Designing a nanobody against a carrot HMA domain-containing protein

The target, an HMA domain-containing protein from Daucus carota subsp. sativus: MLALYFNFVFTVLISSDSAQKIELKVNMKCQKCRTEVLKAVTKVPGVDHVSANVENEVVTIIGDVDPVLVTSKVRKAGKRAEIIGVGPARREN

The starting nanobody, numbered sequentially along its chain: QVQLVESGGGLVQAGGSLRLSCAASGSISNIFDTGWYRQAPGKQRELVATIFSDGSIDYADSVKGRFTISRDNAKNTVYLQMNSLKPEDTAVYYCRHGDLRGGFLPFYWGQGTQVTVSS

A model of the two together, with the target as the first chain:
């Protein structure tokens, strides 16, 4: 007597080759607050560089980075964060 | 332009120790952090430990209590003391340096050093 069992497992492959530009609005009105945000962002895989502007409260992340993951890391650091832009990255020479 | 030179990797038996060094040179402006990442075959590069310019340190949970990161500011060198090594620590270890330039934070990487832990 032969019994055949199989499970079908879906693996979603997300391309990791394309660099993204992610813009977050983050409550960071002081240099200490900016430093806390930068520390959180630097832990995320794939970040090539970051810029943070305290005047307009925008963080720009360049790299092969999951926008949801990086937003989550900033929120875990105790900051309000929202994605205001995601698009293809353009590297500065 | 920042250049990083890693050293100190090698083959070691489980339970052994290694000390990695990362010497930074070039146009160093305002150090944000210097740290170590590792990548095993088929895995994503992951944080191991980093030390920030203010002296605060982050460790991955998997290395806490076994690895110690330290910095010699006079030599622009960061060390990773790795004790109680396990086969799962086997990876290429990369140094990463963040150099804050105004509001801009680029990252620089070394070429990597292999650490192999045999059982």

All structures and binding effects here are computed predictions, and none are measured.

True or false: glutamine in place of the binder's Phe52, aspartate in place of Ser56 and asparagine in place of Leu105 weaken predicted binding. True, greatly, and no reliable pose emerges. In the parent, Phe52 and Ser56 of CDR2 meet target Lys39, while Leu105 of CDR3 rests against target Leu38 and Val50. Polar replacements may forfeit that nonpolar contact.

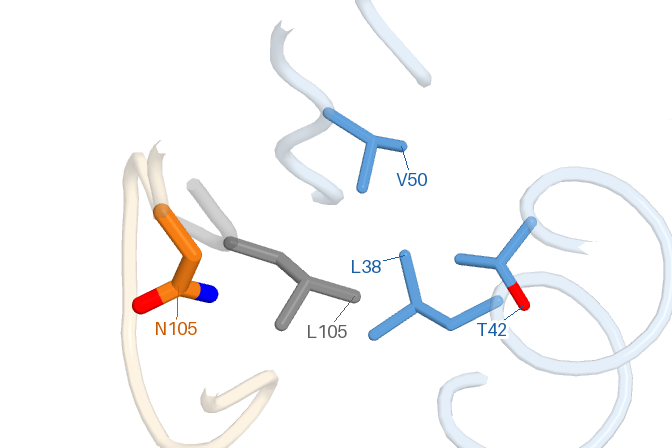
Asparagine in place of Leu105, with the old side chain gray, the new one orange and target Leu38, Thr42 and Val50 blue. In every panel, a dashed line is a polar contact in that particular model; the description keeps to bonds found in a majority of the models.

Do tyrosine in place of Ser56 and isoleucine in place of Phe107 weaken or strengthen modelled binding? They weaken it sharply, leaving the pose uncertain. The parent's Phe107 lies across target Thr42, Val47, Asp48 and His49, a surface isoleucine may cover poorly. Tyrosine could also be too bulky beside target Lys39.

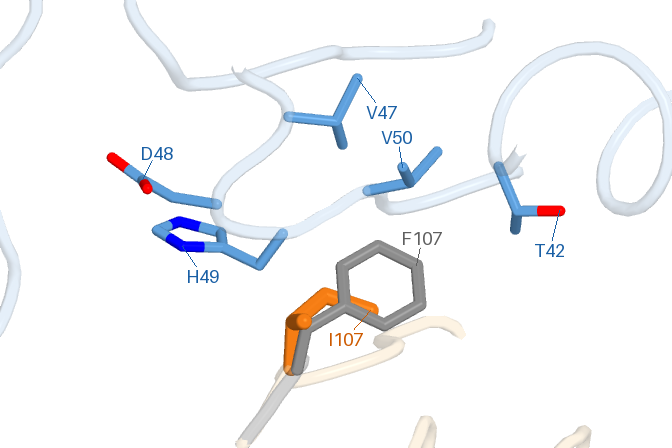
Isoleucine in place of Phe107, overlaid on the parent's pose near target Thr42, Val47, Asp48 and His49.

What is the predicted effect of lysine in place of Ser56, threonine in place of Arg96 and isoleucine in place of Gly102? Strongly negative, with no dependable pose. Lysine brings a like charge toward target Lys39, and threonine is probably too short for Arg96's hydrogen bond from CDR3 to the backbone of target Thr42. Gly102 only grazes target Arg34 in the parent.

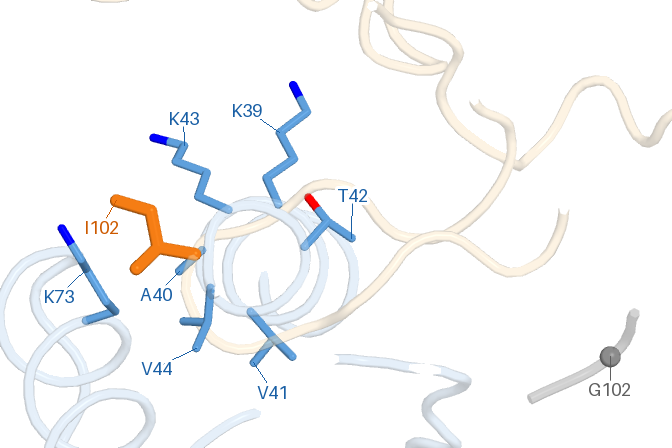
Isoleucine in place of Gly102, overlaid on the parent's pose, with target Lys39 through Val44 and Lys73.

Is a variant with glutamine in place of both Gly102 and Gly103, and histidine in place of Phe107, a predicted downgrade? Yes, a large one. The binder sits differently, and none of these positions keeps a consistent contact. The backbone hydrogen bonds from Gly103 to target Ala52 and from Phe107 to target Asp48 disappear, suggesting that CDR3 loses its hold on the target's strand.

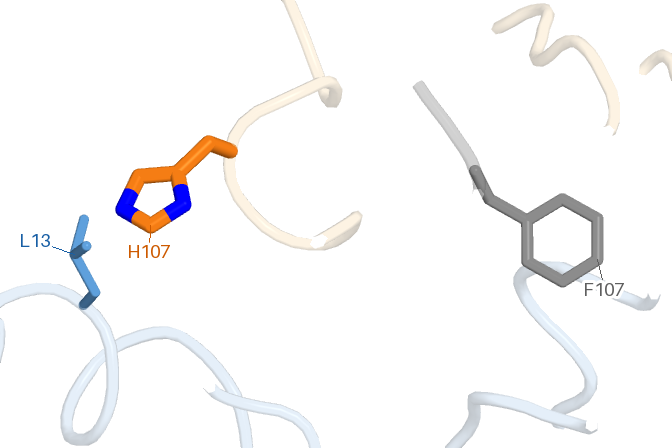
Histidine in place of Phe107 near target Leu13, with the parent overlaid on the variant's pose.

With phenylalanine in place of Ser29 and leucine in place of Phe32, both in CDR1, does expected binding go down? Yes, steeply, and the binder cannot be placed reliably. The parent's Ser29 makes no lasting contact, whereas Phe32 leans on target Leu38 and Lys39, so losing that ring is the likelier cause.

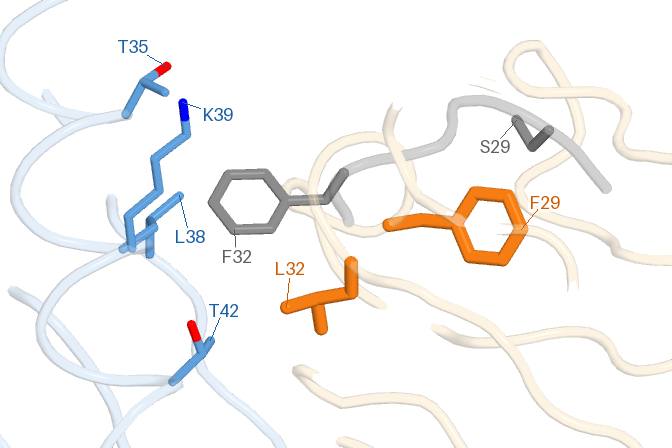
Leucine in place of Phe32 and phenylalanine in place of Ser29, with target Thr35, Leu38, Lys39 and Thr42.

If we introduce asparagine in place of Asp54 and tyrosine in place of Leu105, does predicted binding drop? Yes, a long way, with no trustworthy pose. Neutral asparagine cannot make Asp54's salt bridge to target Lys39, and tyrosine may crowd the space by target Leu38 and Val50.

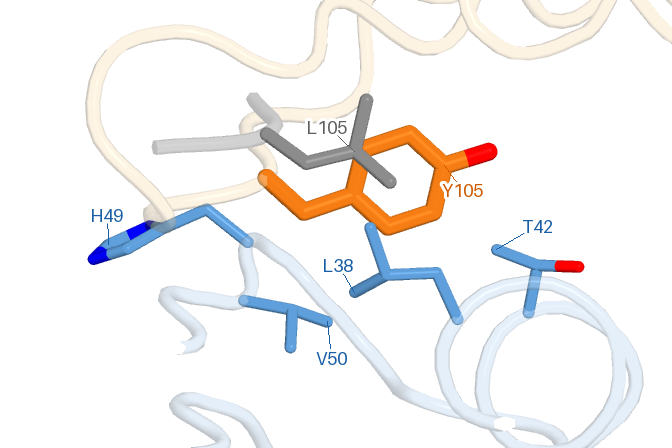
Tyrosine in place of Leu105, overlaid on the parent's pose near target Leu38, Thr42 and Val50.

True or false: tryptophan in place of Phe52, glutamate in place of Asp54 and glutamine in place of Asp58 weaken modelled binding. True. Tryptophan reaches target Lys43 as well as Lys39, and glutamate keeps the salt bridge to Lys39. Glutamine, however, trades Asp58's salt bridge to Lys43 for a hydrogen bond, which may outweigh the added contact.

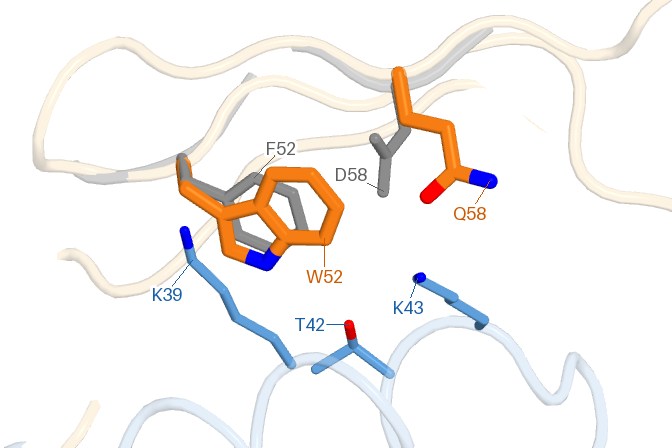
Tryptophan in place of Phe52 and glutamine in place of Asp58, with target Lys39, Thr42 and Lys43.

Do serine in place of Asp58 and isoleucine in place of Leu105 weaken or strengthen predicted binding? They weaken it. Isoleucine preserves leucine's contacts with target Leu38 and Val50, including the backbone hydrogen bond to Val50. Serine hydrogen-bonds to target Lys43 but carries no charge, again pointing to the lost salt bridge.

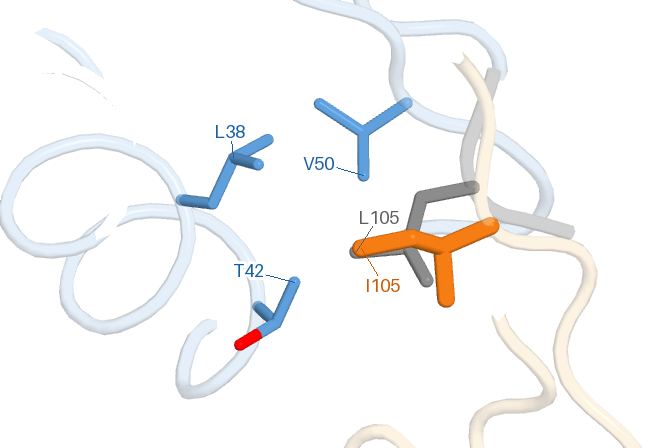
Isoleucine in place of Leu105, with target Leu38, Thr42 and Val50.

What do asparagine in place of Arg96 and methionine in place of Leu100 do to computed binding? The effect is strongly negative, and the pose changes. Asparagine loses the hydrogen bond to target Thr42 and merely brushes target Asp48 and His49. Position 100 makes only faint contact before and after, so arginine's long reach is probably the greater loss.

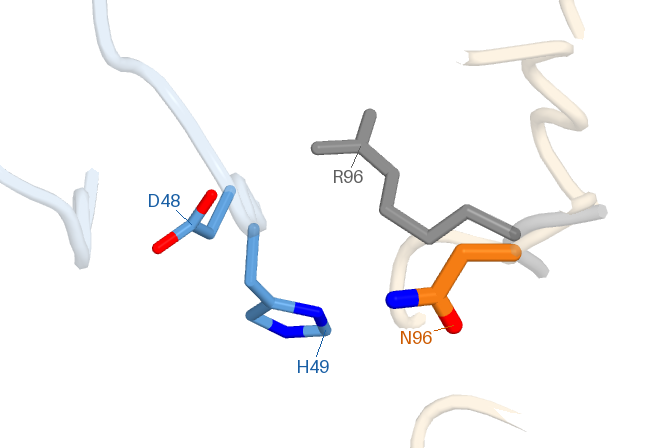
Asparagine in place of Arg96, with target Asp48 and His49.

Should aspartate in place of Gly103 with serine in place of Pro106 count as a predicted downgrade? No, an upgrade, and this variant becomes the parent. Asp103 keeps the backbone bond to target Ala52 and adds a salt bridge to target Arg34 and a hydrogen bond to target Asn53. Ser106 hydrogen-bonds to target His49, which proline hardly reaches. Either new polar partnership could account for the gain.

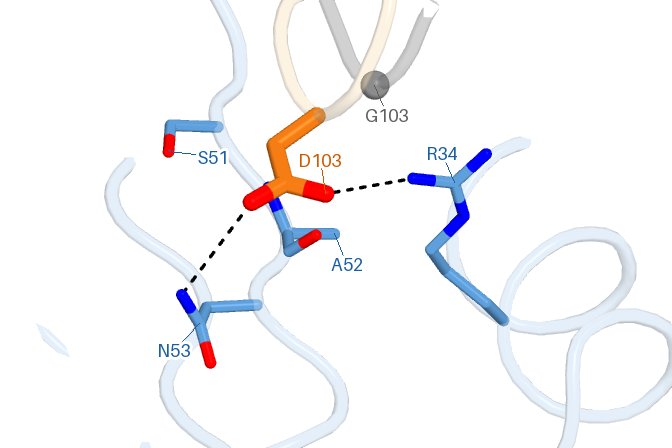
Aspartate in place of Gly103, with target Arg34, Ser51, Ala52 and Asn53.

With asparagine in place of Asp33 and isoleucine in place of Phe104, does modelled binding go down? No, it goes up, and both substitutions carry forward. Asn33 in CDR1 meets target Thr42, where aspartate has no stable contact, while Ile104 largely gives up phenylalanine's contact with target Ser51. Asp103 loses its backbone bond to target Ala52, but Arg96 gains hydrogen bonds to the backbone of target Val44 and Pro45, and framework Tyr37 settles against Pro45. A closer fit to this target loop may explain the improvement.

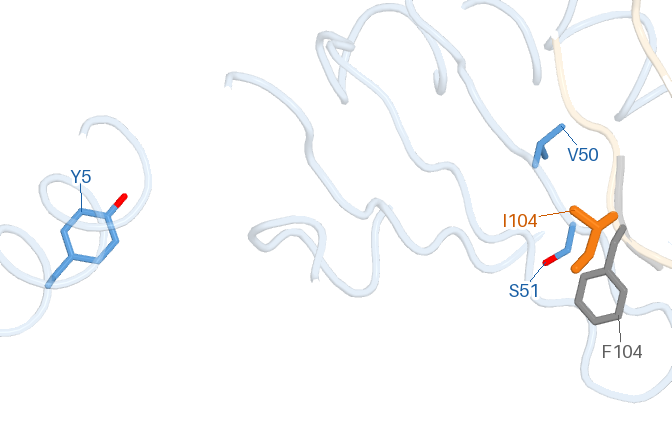
Isoleucine in place of Phe104, with target Tyr5, Val50 and Ser51.

If we introduce threonine in place of Ser29 and alanine in place of Thr34, does predicted binding fall? No, it holds about steady, and the parent stays. Neither CDR1 position engages the target consistently before or after, and Phe32's lost contact with target Thr42 seems to matter little.

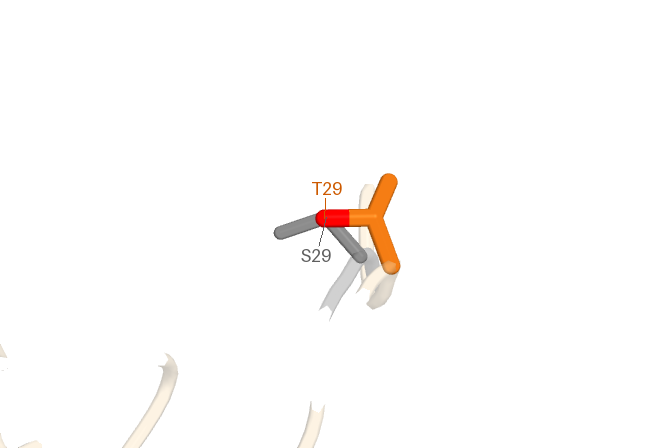
Threonine in place of Ser29, with no target residue near enough to draw.

True or false: threonine in place of both Ser29 and Ser56 weakens expected binding. False; it barely shifts, and the parent is retained. Thr29 stays clear of the target, and Thr56 keeps the hydrogen bond to target Lys39, so either small hydroxyl side chain appears to serve.

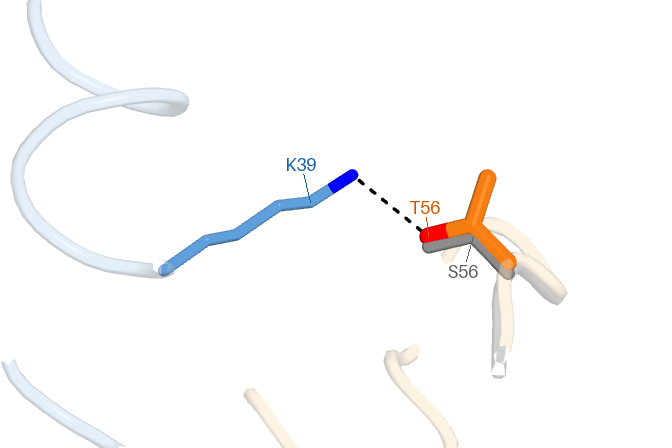
Threonine in place of Ser56, with target Lys39.

Do glycine in place of Leu105 and glutamine in place of Ser106 weaken or strengthen predicted binding? They weaken it greatly. Glycine keeps the backbone bond to target Val50 but has no side chain to nestle against Val50 and Leu38. Glutamine loses the hydrogen bond to target His49. New contacts with target Lys43 do not make up the difference, and backbone pairing alone seems insufficient.

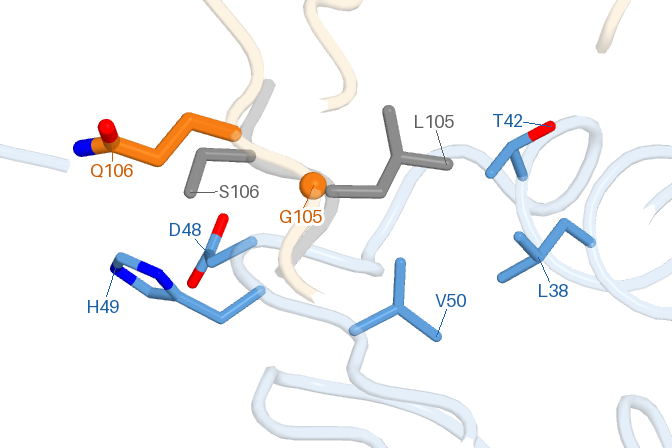
Glycine in place of Leu105 and glutamine in place of Ser106, with target Leu38, Asp48, His49 and Val50.

What is the modelled effect of tyrosine in place of Arg96 and valine in place of Phe107? Strongly negative. The parent's arginine hydrogen-bonds to the backbone of target Thr42, Val44, Pro45 and Val47, whereas tyrosine only skims Thr42. Valine stays against target Val47 and Asp48 but no longer reaches Thr42. Both losses plausibly contribute.

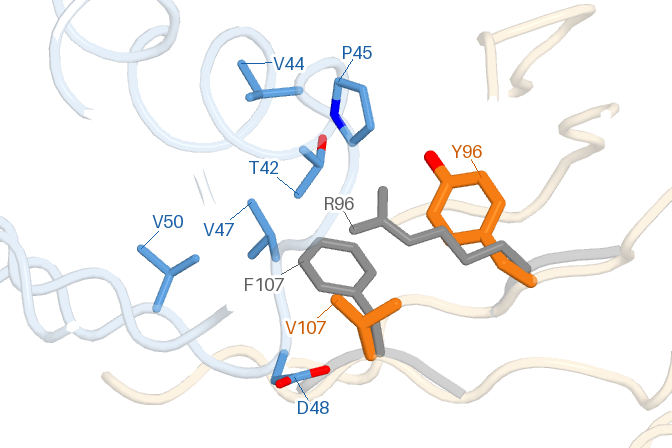
Tyrosine in place of Arg96 and valine in place of Phe107, with target Thr42, Val44, Pro45, Val47 and Asp48.

Is a variant with threonine in place of Ser29, tyrosine in place of Phe52 and phenylalanine in place of Leu100 a predicted downgrade? No, an upgrade, and it becomes the parent. Tyr52 still lies along target Lys39, Phe100 takes over leucine's contact with target Leu38, and Thr29 remains out of contact. Binder positions 32, 33 and 52 actually lose touch with target Thr42, so the contacts do not explain the gain.

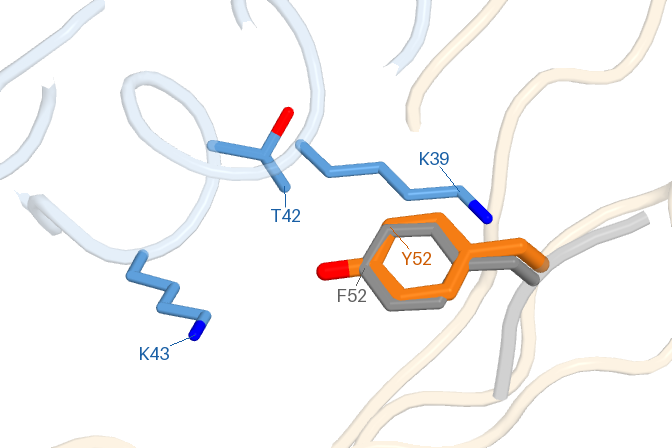
Tyrosine in place of Phe52, with target Lys39, Thr42 and Lys43.

With isoleucine in place of Phe100, proline in place of Asp103 and aspartate in place of Ser106, does computed binding go down? Yes, it drops. Asp106 keeps the hydrogen bond to target His49, and Pro103 makes a backbone bond to target Ala52, whereas Asp103 only grazes the target in this parent. But Ile100 scarcely reaches target Leu38, and Arg96's hydrogen bond and Trp109's contact with target Pro45 are lost, which may explain the decline.

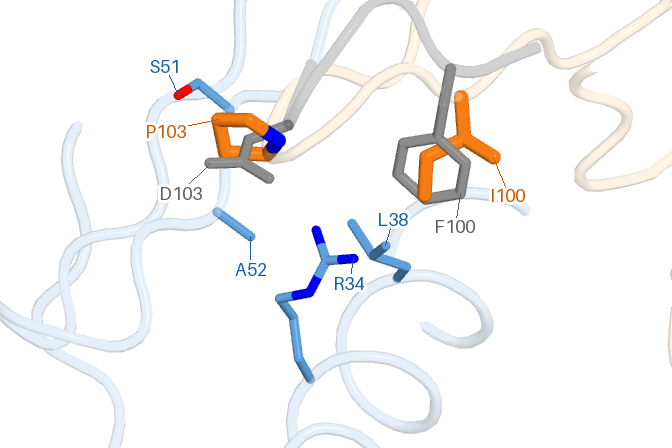
Proline in place of Asp103 and isoleucine in place of Phe100, with target Arg34, Leu38, Ser51 and Ala52.

The best design carries Thr29, Asn33, Tyr52, Phe100, Asp103, Ile104 and Ser106, and is predicted to bind far better than the start, with a confidently modelled interface: QVQLVESGGGLVQAGGSLRLSCAASGSITNIFNTGWYRQAPGKQRELVATIYSDGSIDYADSVKGRFTISRDNAKNTVYLQMNSLKPEDTAVYYCRHGDFRGDILSFYWGQGTQVTVSS

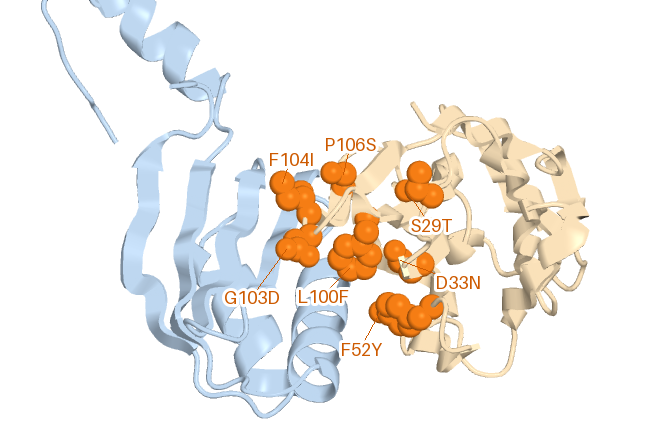
The final complex, with the target pale blue, the binder pale orange and side chains that differ from the start as orange spheres.

What does this target want from a binder? Every variant combines substitutions, so individual preferences are inferred. Along the target's helix, the predictions favor aromatic rings at binder positions 32, 52 and 100 against Leu38 and Lys39. They also favor acidic side chains at 54 and 58 facing target Lys39 and Lys43, with a small hydroxyl residue at 56.

At the target's loop, they favor the binder's Arg96 bonding to the backbone from Thr42 to Val47, with framework Tyr37 and Trp109 against target Pro45. Along the strand, they favor the binder's Leu105 and Phe107, which combine nonpolar contact with backbone pairing to target Val50 and Asp48, and Ser106 facing target His49.

The predictions argue against replacing Arg96, neutralizing the CDR2 aspartates, shrinking Phe32 or Phe107, putting a bulky or charged residue at 56, or giving position 105 a polar side chain, a ring or no side chain at all.